Biochemist: The target is a DUF2958 family protein from Methylococcaceae, possibly just one domain of it.

Target sequence: MQSTTKKPTEFFPQSLAVRAARAATTIAPFISQEQAIAIANGMQGEDKNHFLQLAVDLADRVDSMPSTYEPDGKGDNATVYLHYFIGDSDWFITEKDENGGVDQAFGYAVLNGNDQFAELGDISIRELTYRGVELDLYFRPRPLAEIKVERERYAA

Starting minibinder: SSSEEERQQITTRLLFLLAVLYYLLVNDDDDDDDDEEEVIKELGDEIMDLMRRYNFELFDDDDGNLVLYDNVTGERYVVVDGAFRRRARR

Predicted complex (target, then binder):
Amino acid sequence: MQSTTKKPTEFFPQSLAVRAARAATTIAPFISQEQAIAIANGMQGEDKNHFLQLAVDLADRVDSMPSTYEPDGKGDNATVYLHYFIGDSDWFITEKDENGGVDQAFGYAVLNGNDQFAELGDISIRELTYRGVELDLYFRPRPLAEIKVERERYAA
Amino acid sequence: SSSEEERQQITTRLLFLLAVLYYLLVNDDDDDDDDEEEVIKELGDEIMDLMRRYNFELFDDDDGNLVLYDNVTGERYVVVDGAFRRRARR
């Protein structure tokens, strides 16, 4: 008889539900109230595992993003972790504020589709979420240079 | 103002944490995970701390909804719809 009756908790990965619950604290400052309600409602429906996983994946993305720091010349080589959008305006976030704050993130803002005038600068995620700017929930992190190429292709 | 932006973020945080906590409590029938009990306590403590500090309340309304009430603004937020609560035993 080789069955084990019980394993120590530290040998099992945390359940998806536990991971999503811990993710909620991390991601809440980065999403608008409307999106938070939508995600939370999704967790109560037939697609609940999808929304639980979405929360975990988003928290992992936020945690992977470097904190705002003295500029070091990365420019277009910086990885974009978050994409916010409303209408023709887009914000591509490369760095979060220190200590989980959202007042002074950093990234590339394209206002009203005007790529000609877009540039890197400080971005207030708090202001974006307050104004209901939408977080692109399925955005895949990649260098800003690749995003600029993608935008040129769409404009063609 | 930054004060209004901060309060909206606290409200958003409370709504999200409450929904997740409710999910954990309802879907805990078939698992006695020690990590889950720990997270439930952590979420509960955080929710209670935020509600106390920012003057929010929870109550059930006449339709069975779980409602978050902001005592400062008078705003009411349905956290869990009564219909969803009846179906949560799946």

Structural biologist: All structures and binding effects here come from computed models of the complex, with nothing measured.

Biochemist: What happens with F16Y, L17A and L24R in the binder's first helix?

Structural biologist: This variant is predicted to destabilize the complex severely. Originally, F16 lies against target A24, I27, A28 and I39, L17 grazes target A24 and T25, and L24 meets target A17. The variant has no reliable placement. A hydroxyl and a charge may suit these nonpolar surfaces poorly, but the swaps can't be separated.

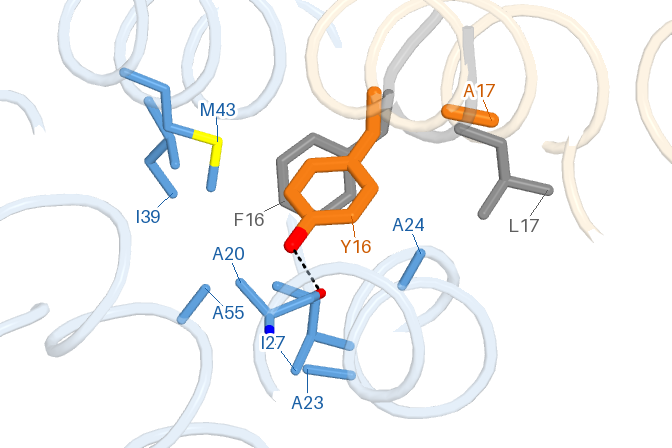
F16Y and L17A near target A24, I27 and I39, with old side chains gray, new ones orange and target residues blue. Each close-up shows one of several predicted models, with close polar atoms joined by dashes; only those that persist from model to model count as bonds in the text.

Biochemist: What about E5D, T12N and R13F?

Structural biologist: They come out behind in the prediction. D5 keeps the glutamate's neighbors, target R126 and Y130. N12 and F13 turn glancing contacts into closer ones, N12 with target Q33 and F13 with target T25 and A28. However, binder Q9 loses its hydrogen bond to target R126. The starting design remains the baseline.

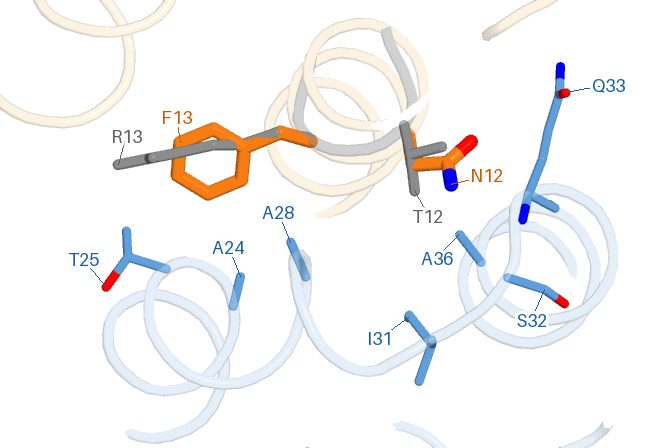
T12N and R13F beside target T25, A28 and Q33.

Biochemist: And S3A with F16L?

Structural biologist: The pair is predicted to stabilize the complex and becomes the baseline. Position 3 makes no consistent contact either way. L16 keeps target A24, I27 and I39, trading A28 for A36. Binder Q8 gains a hydrogen bond to the target T129 backbone, while Q9 and T12 reach target P29 and I31. The smaller, flexible leucine may let the helix settle better, though S3A could contribute.

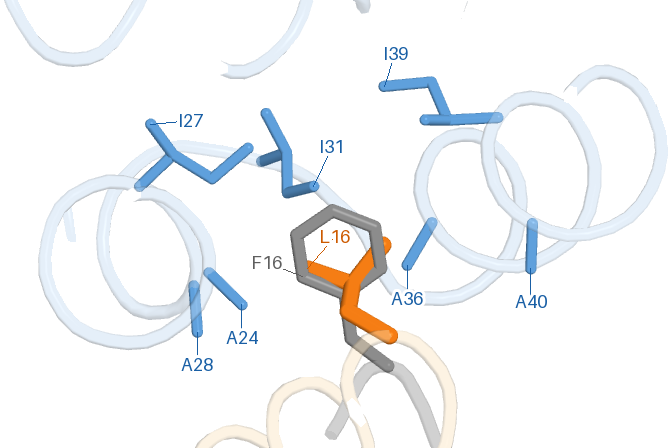
F16L among target A24, I27, A36 and I39.

Biochemist: How do E5Y, A19Q and Y22H fare?

Structural biologist: In the prediction, they fall behind the baseline. Y5 still meets target R126 and Y130, and H22 loses the tyrosine's faint contact with target Q44. Q19 spreads from target A40 to M43 and Q44, but lacks the alanine's backbone hydrogen bond to Q44. The bond between binder Q9 and target R126 also goes, and new contacts elsewhere apparently don't compensate.

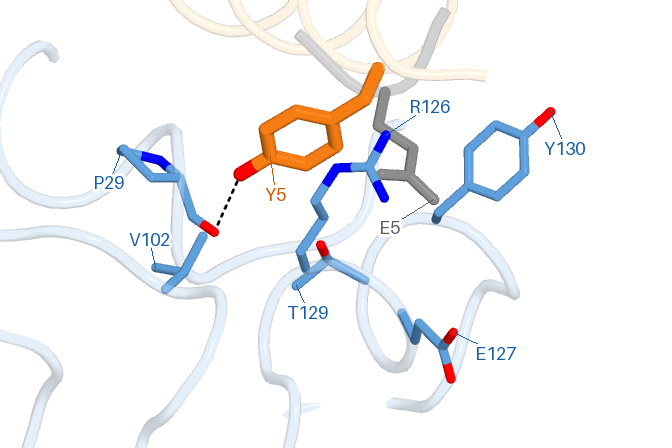
E5Y near target R126, E127 and Y130.

Biochemist: What does L43Y do in the binder's second helix?

Structural biologist: It leaves predicted stability about the same, so it isn't kept. Tyrosine retains the leucine's contact with target A21 and adds R22, but binder E42 loses its salt bridge to that arginine. Gains and losses may cancel.

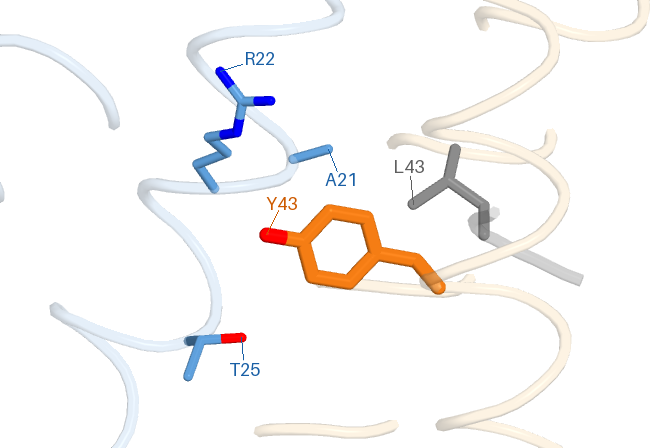
L43Y beside target A21, R22 and T25.

Biochemist: And A83T, in the third helix?

Structural biologist: The prediction is essentially unchanged, and so is the baseline. Threonine rests against target N41, which alanine only brushes, while binder N27 loses contact with target K48. The closer fit brings no evident benefit.

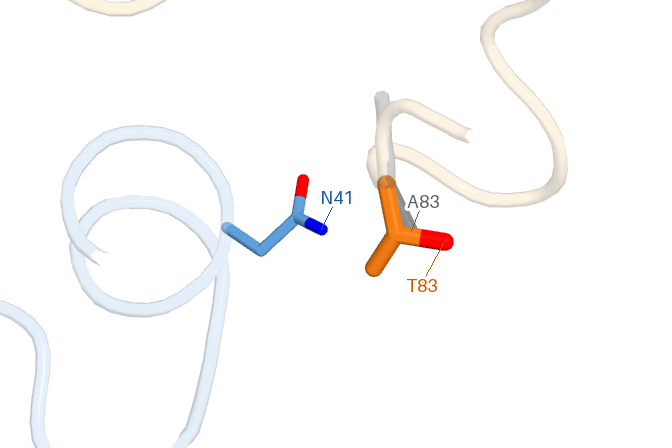
A83T next to target N41.

Biochemist: What comes of E4K with L16E?

Structural biologist: They come out far behind in the prediction. In the baseline, E4 hydrogen-bonds to target Y130 and L16 occupies the hydrophobic patch around target I27 and I39. The variant cannot be positioned with confidence. Burying a carboxylate there would cost water contacts without supplying a charged partner, a plausible cause, though the charge reversal at position 4 may also matter.

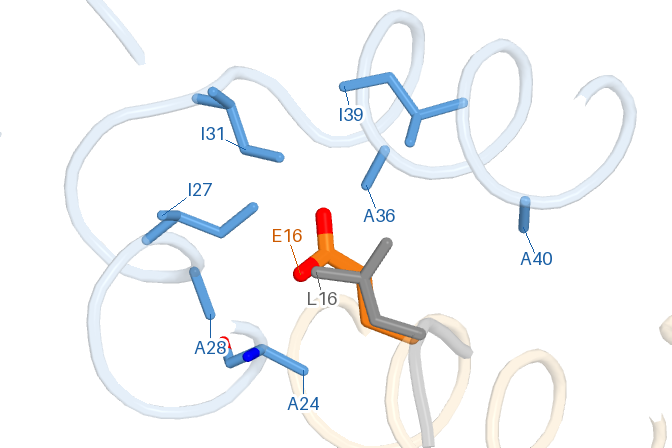
L16E amid target A24, I27, A36 and I39.

Biochemist: What about E5D alone?

Structural biologist: That swap is predicted to destabilize the complex. Aspartate still touches target R126 and Y130, but its charge now lies near target E127. Repulsion may explain this, and aspartate also favors helices less than glutamate does. This swap could account for some of the earlier setback with T12N and R13F.

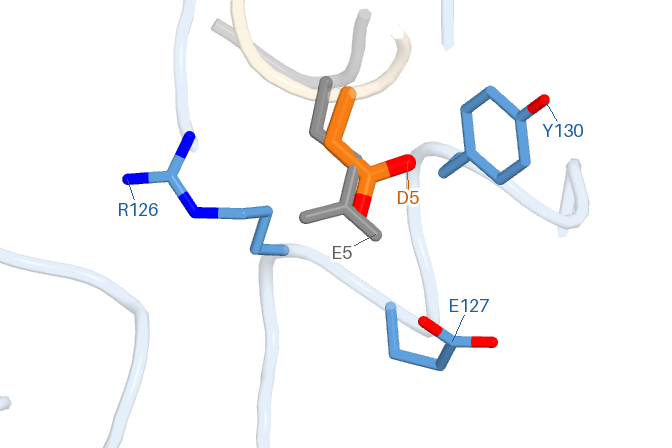
E5D with target R126, E127 and Y130.

Biochemist: How does the binder take L16Y, V20W and L24W?

Structural biologist: The predicted complex is greatly destabilized. Besides L16 in its patch, the baseline has V20 against target A20, A21 and M43, and L24 against target A17. No dependable binding arrangement emerges for the variant. Target alanines let the helix approach closely, so three large rings probably crowd it away.

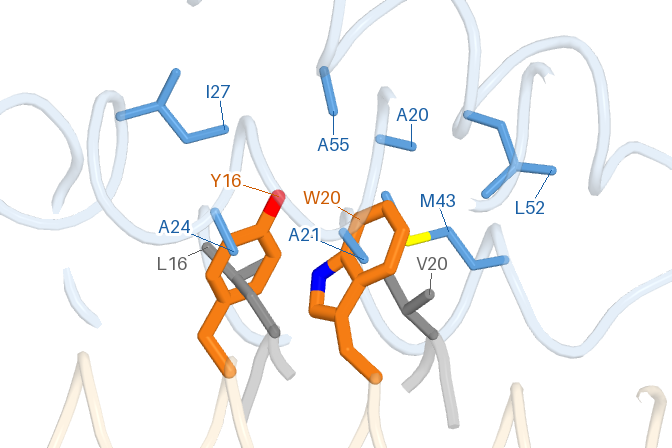
L16Y and V20W facing target A20, A21, A24, I27 and M43.

Biochemist: And L16F with V39H?

Structural biologist: This pair comes out behind in the prediction. F16 keeps the leucine's partners and adds target I31, A40 and M43. H39 stays against target V18, like the valine, and gains a hydrogen bond to target Q14. The extra contacts don't explain the decline, but it fits the earlier hint that leucine suits position 16 better.

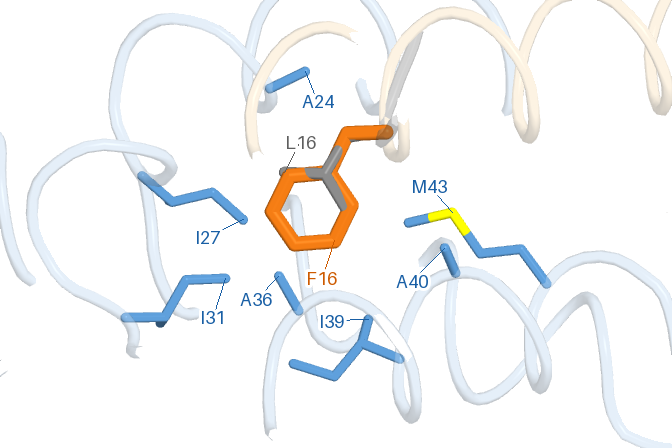
L16F surrounded by target A24, I27, I31, I39 and M43.

Biochemist: What do E6L and E75K change?

Structural biologist: They finish level with the baseline in the prediction and are left out. Position 6 only skims target R126 with either side chain, and position 75, on a strand, has no lasting target contact. Both probably lie too far toward the edge to matter much.

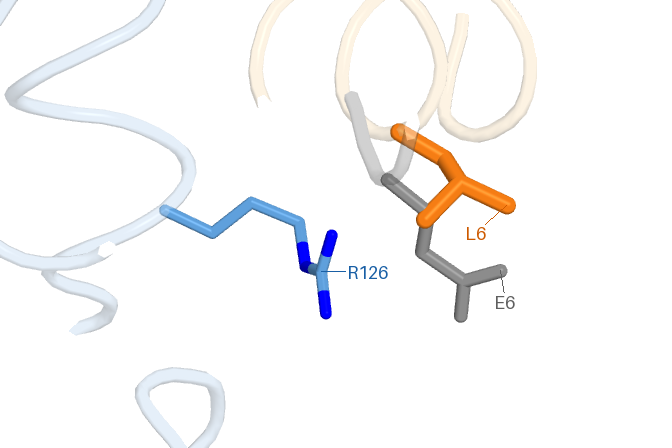
E6L near target R126.

Biochemist: And R13T?

Structural biologist: Predicted stability hardly moves, so R13 stays. The shorter threonine mostly withdraws from target T25 and A28. Binder L17 gains contact with target A24, while E42 loses its salt bridge to target R22. The arginine's packing seems dispensable.

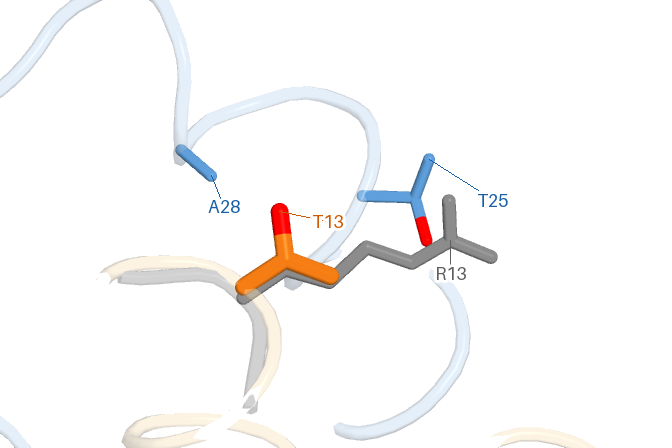
R13T opposite target T25 and A28.

Biochemist: What happens with Q8N?

Structural biologist: It is predicted to stabilize the complex and joins the baseline. Glutamine touches target Q33 and Y130 and hydrogen-bonds to the target T129 backbone; asparagine keeps only Y130. Meanwhile binder T11 reaches target Q33, and V79 and F84 engage target Q44. The shorter amide may let the binder sit better, but similar Q44 contacts appear in neutral variants, so the cause is uncertain.

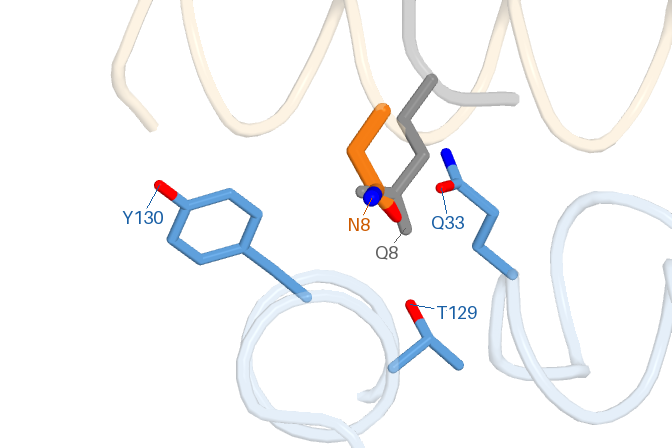
Q8N among target Q33, T129 and Y130.

Biochemist: How about E5Y, L24F and Y77H?

Structural biologist: Together they are predicted to destabilize the complex. Y5 retains target R126 and Y130, and F24 adds target V18 to A17. H77 loses the tyrosine's hydrogen bond to target Q33, perhaps because it is shorter. Binder S2 gains a hydrogen bond to target R126, but Q9 loses its own, and N8 leaves target Y130. No single swap can be blamed.

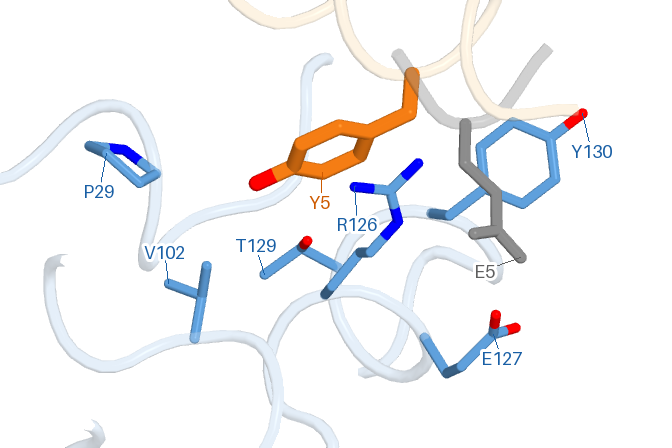
E5Y alongside target R126, T129 and Y130.

Biochemist: And E5L with Y23F?

Structural biologist: The prediction shows no real difference, and neither is adopted here. L5 keeps target R126 and Y130 and also touches E127. F23 meets the same target residues as tyrosine: A17, K48 and L52. Neither the charge at 5 nor the hydroxyl at 23 looks essential, although opposing effects could be hidden.

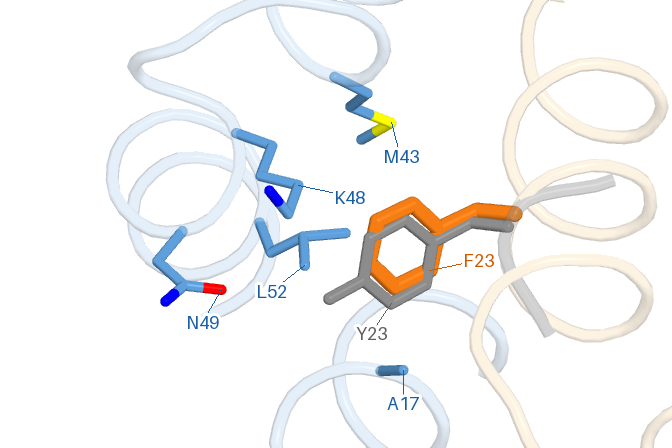
Y23F near target A17, K48 and L52.

Biochemist: What about A19G, Y23F and V80I?

Structural biologist: This variant comes out ahead in the prediction and becomes the baseline. G19 gives up the alanine's contact with target A40 and makes a backbone hydrogen bond to target Q44. F23 adds target M43, and I80 sits against Q44, which valine scarcely reaches. Binder N8, Q9 and R13 gain hydrogen bonds to target Q33, T129 and the T25 backbone, respectively, though Q9 loses its bond to R126. Removing a methyl may allow a closer approach, but the credit belongs to the set.

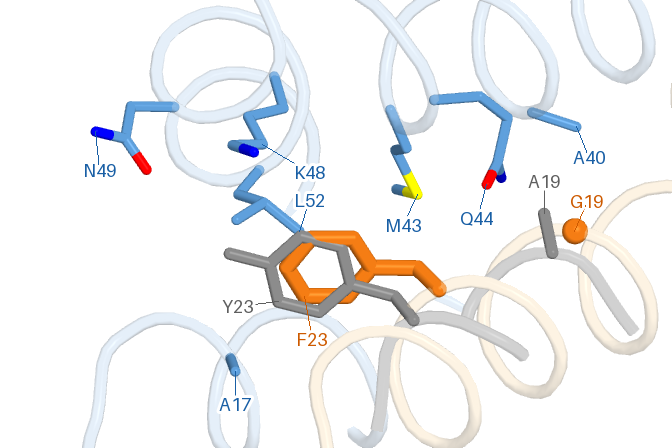
Y23F and A19G with target A17, A40, M43, Q44 and L52.

Biochemist: And L24K with E46Q?

Structural biologist: A large destabilization is predicted. K24 nearly loses the leucine's contact with target A17, while position 46 only grazes target T25 either way. The new hydrogen bonds from binder Q9 and R13 disappear. Replacing a hydrophobic contact with a charge seems the likelier cause, though it isn't isolated.

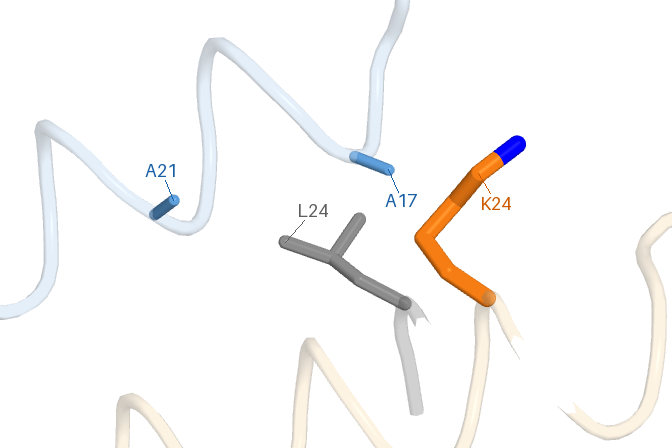
L24K beside target A17 and A21.

Biochemist: Which design is best overall?

Structural biologist: The one carrying S3A, Q8N, F16L, A19G, Y23F and V80I. It comes out far ahead of the start in the prediction, with a confidently modelled interface.

Final sequence: SSAEEERNQITTRLLLLLGVLYFLLVNDDDDDDDDEEEVIKELGDEIMDLMRRYNFELFDDDDGNLVLYDNVTGERYVVIDGAFRRRARR

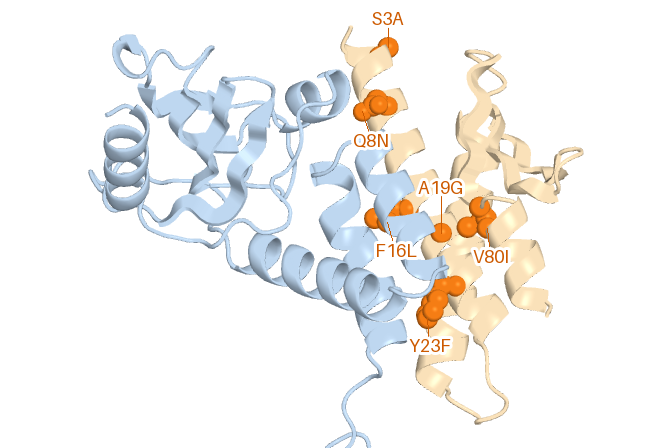
The whole final complex, target pale blue and binder pale orange, with side chains that differ from the start as orange spheres.

Biochemist: So what does this target want from a binder?

Structural biologist: The predictions favor a first helix with a hydrophobic face of modest bulk. Binder L16 covers target A24, I27, A28 and I39; L15 meets target I37; V20 meets target A21 and M43; and L24 meets target A17. An aromatic ring at 23 lies against target M43, K48 and L52.

The helix's early turns suit polar side chains: E4 hydrogen-bonds to target Y130, N8 to target Q33, and Q9 to target T129. Around target Q44, the favored combination is a tiny residue at 19 with hydrophobic I80 and F84. Positions 6, 13, 43, 75 and 83 tolerate the swaps tried.

The predictions argue against aspartate at 5 and, from combined swaps only, against tyrosine at 5, charges at 16 or 24, and large rings crowded into 16, 20 and 24. Extra contacts alone don't reliably improve predicted binding.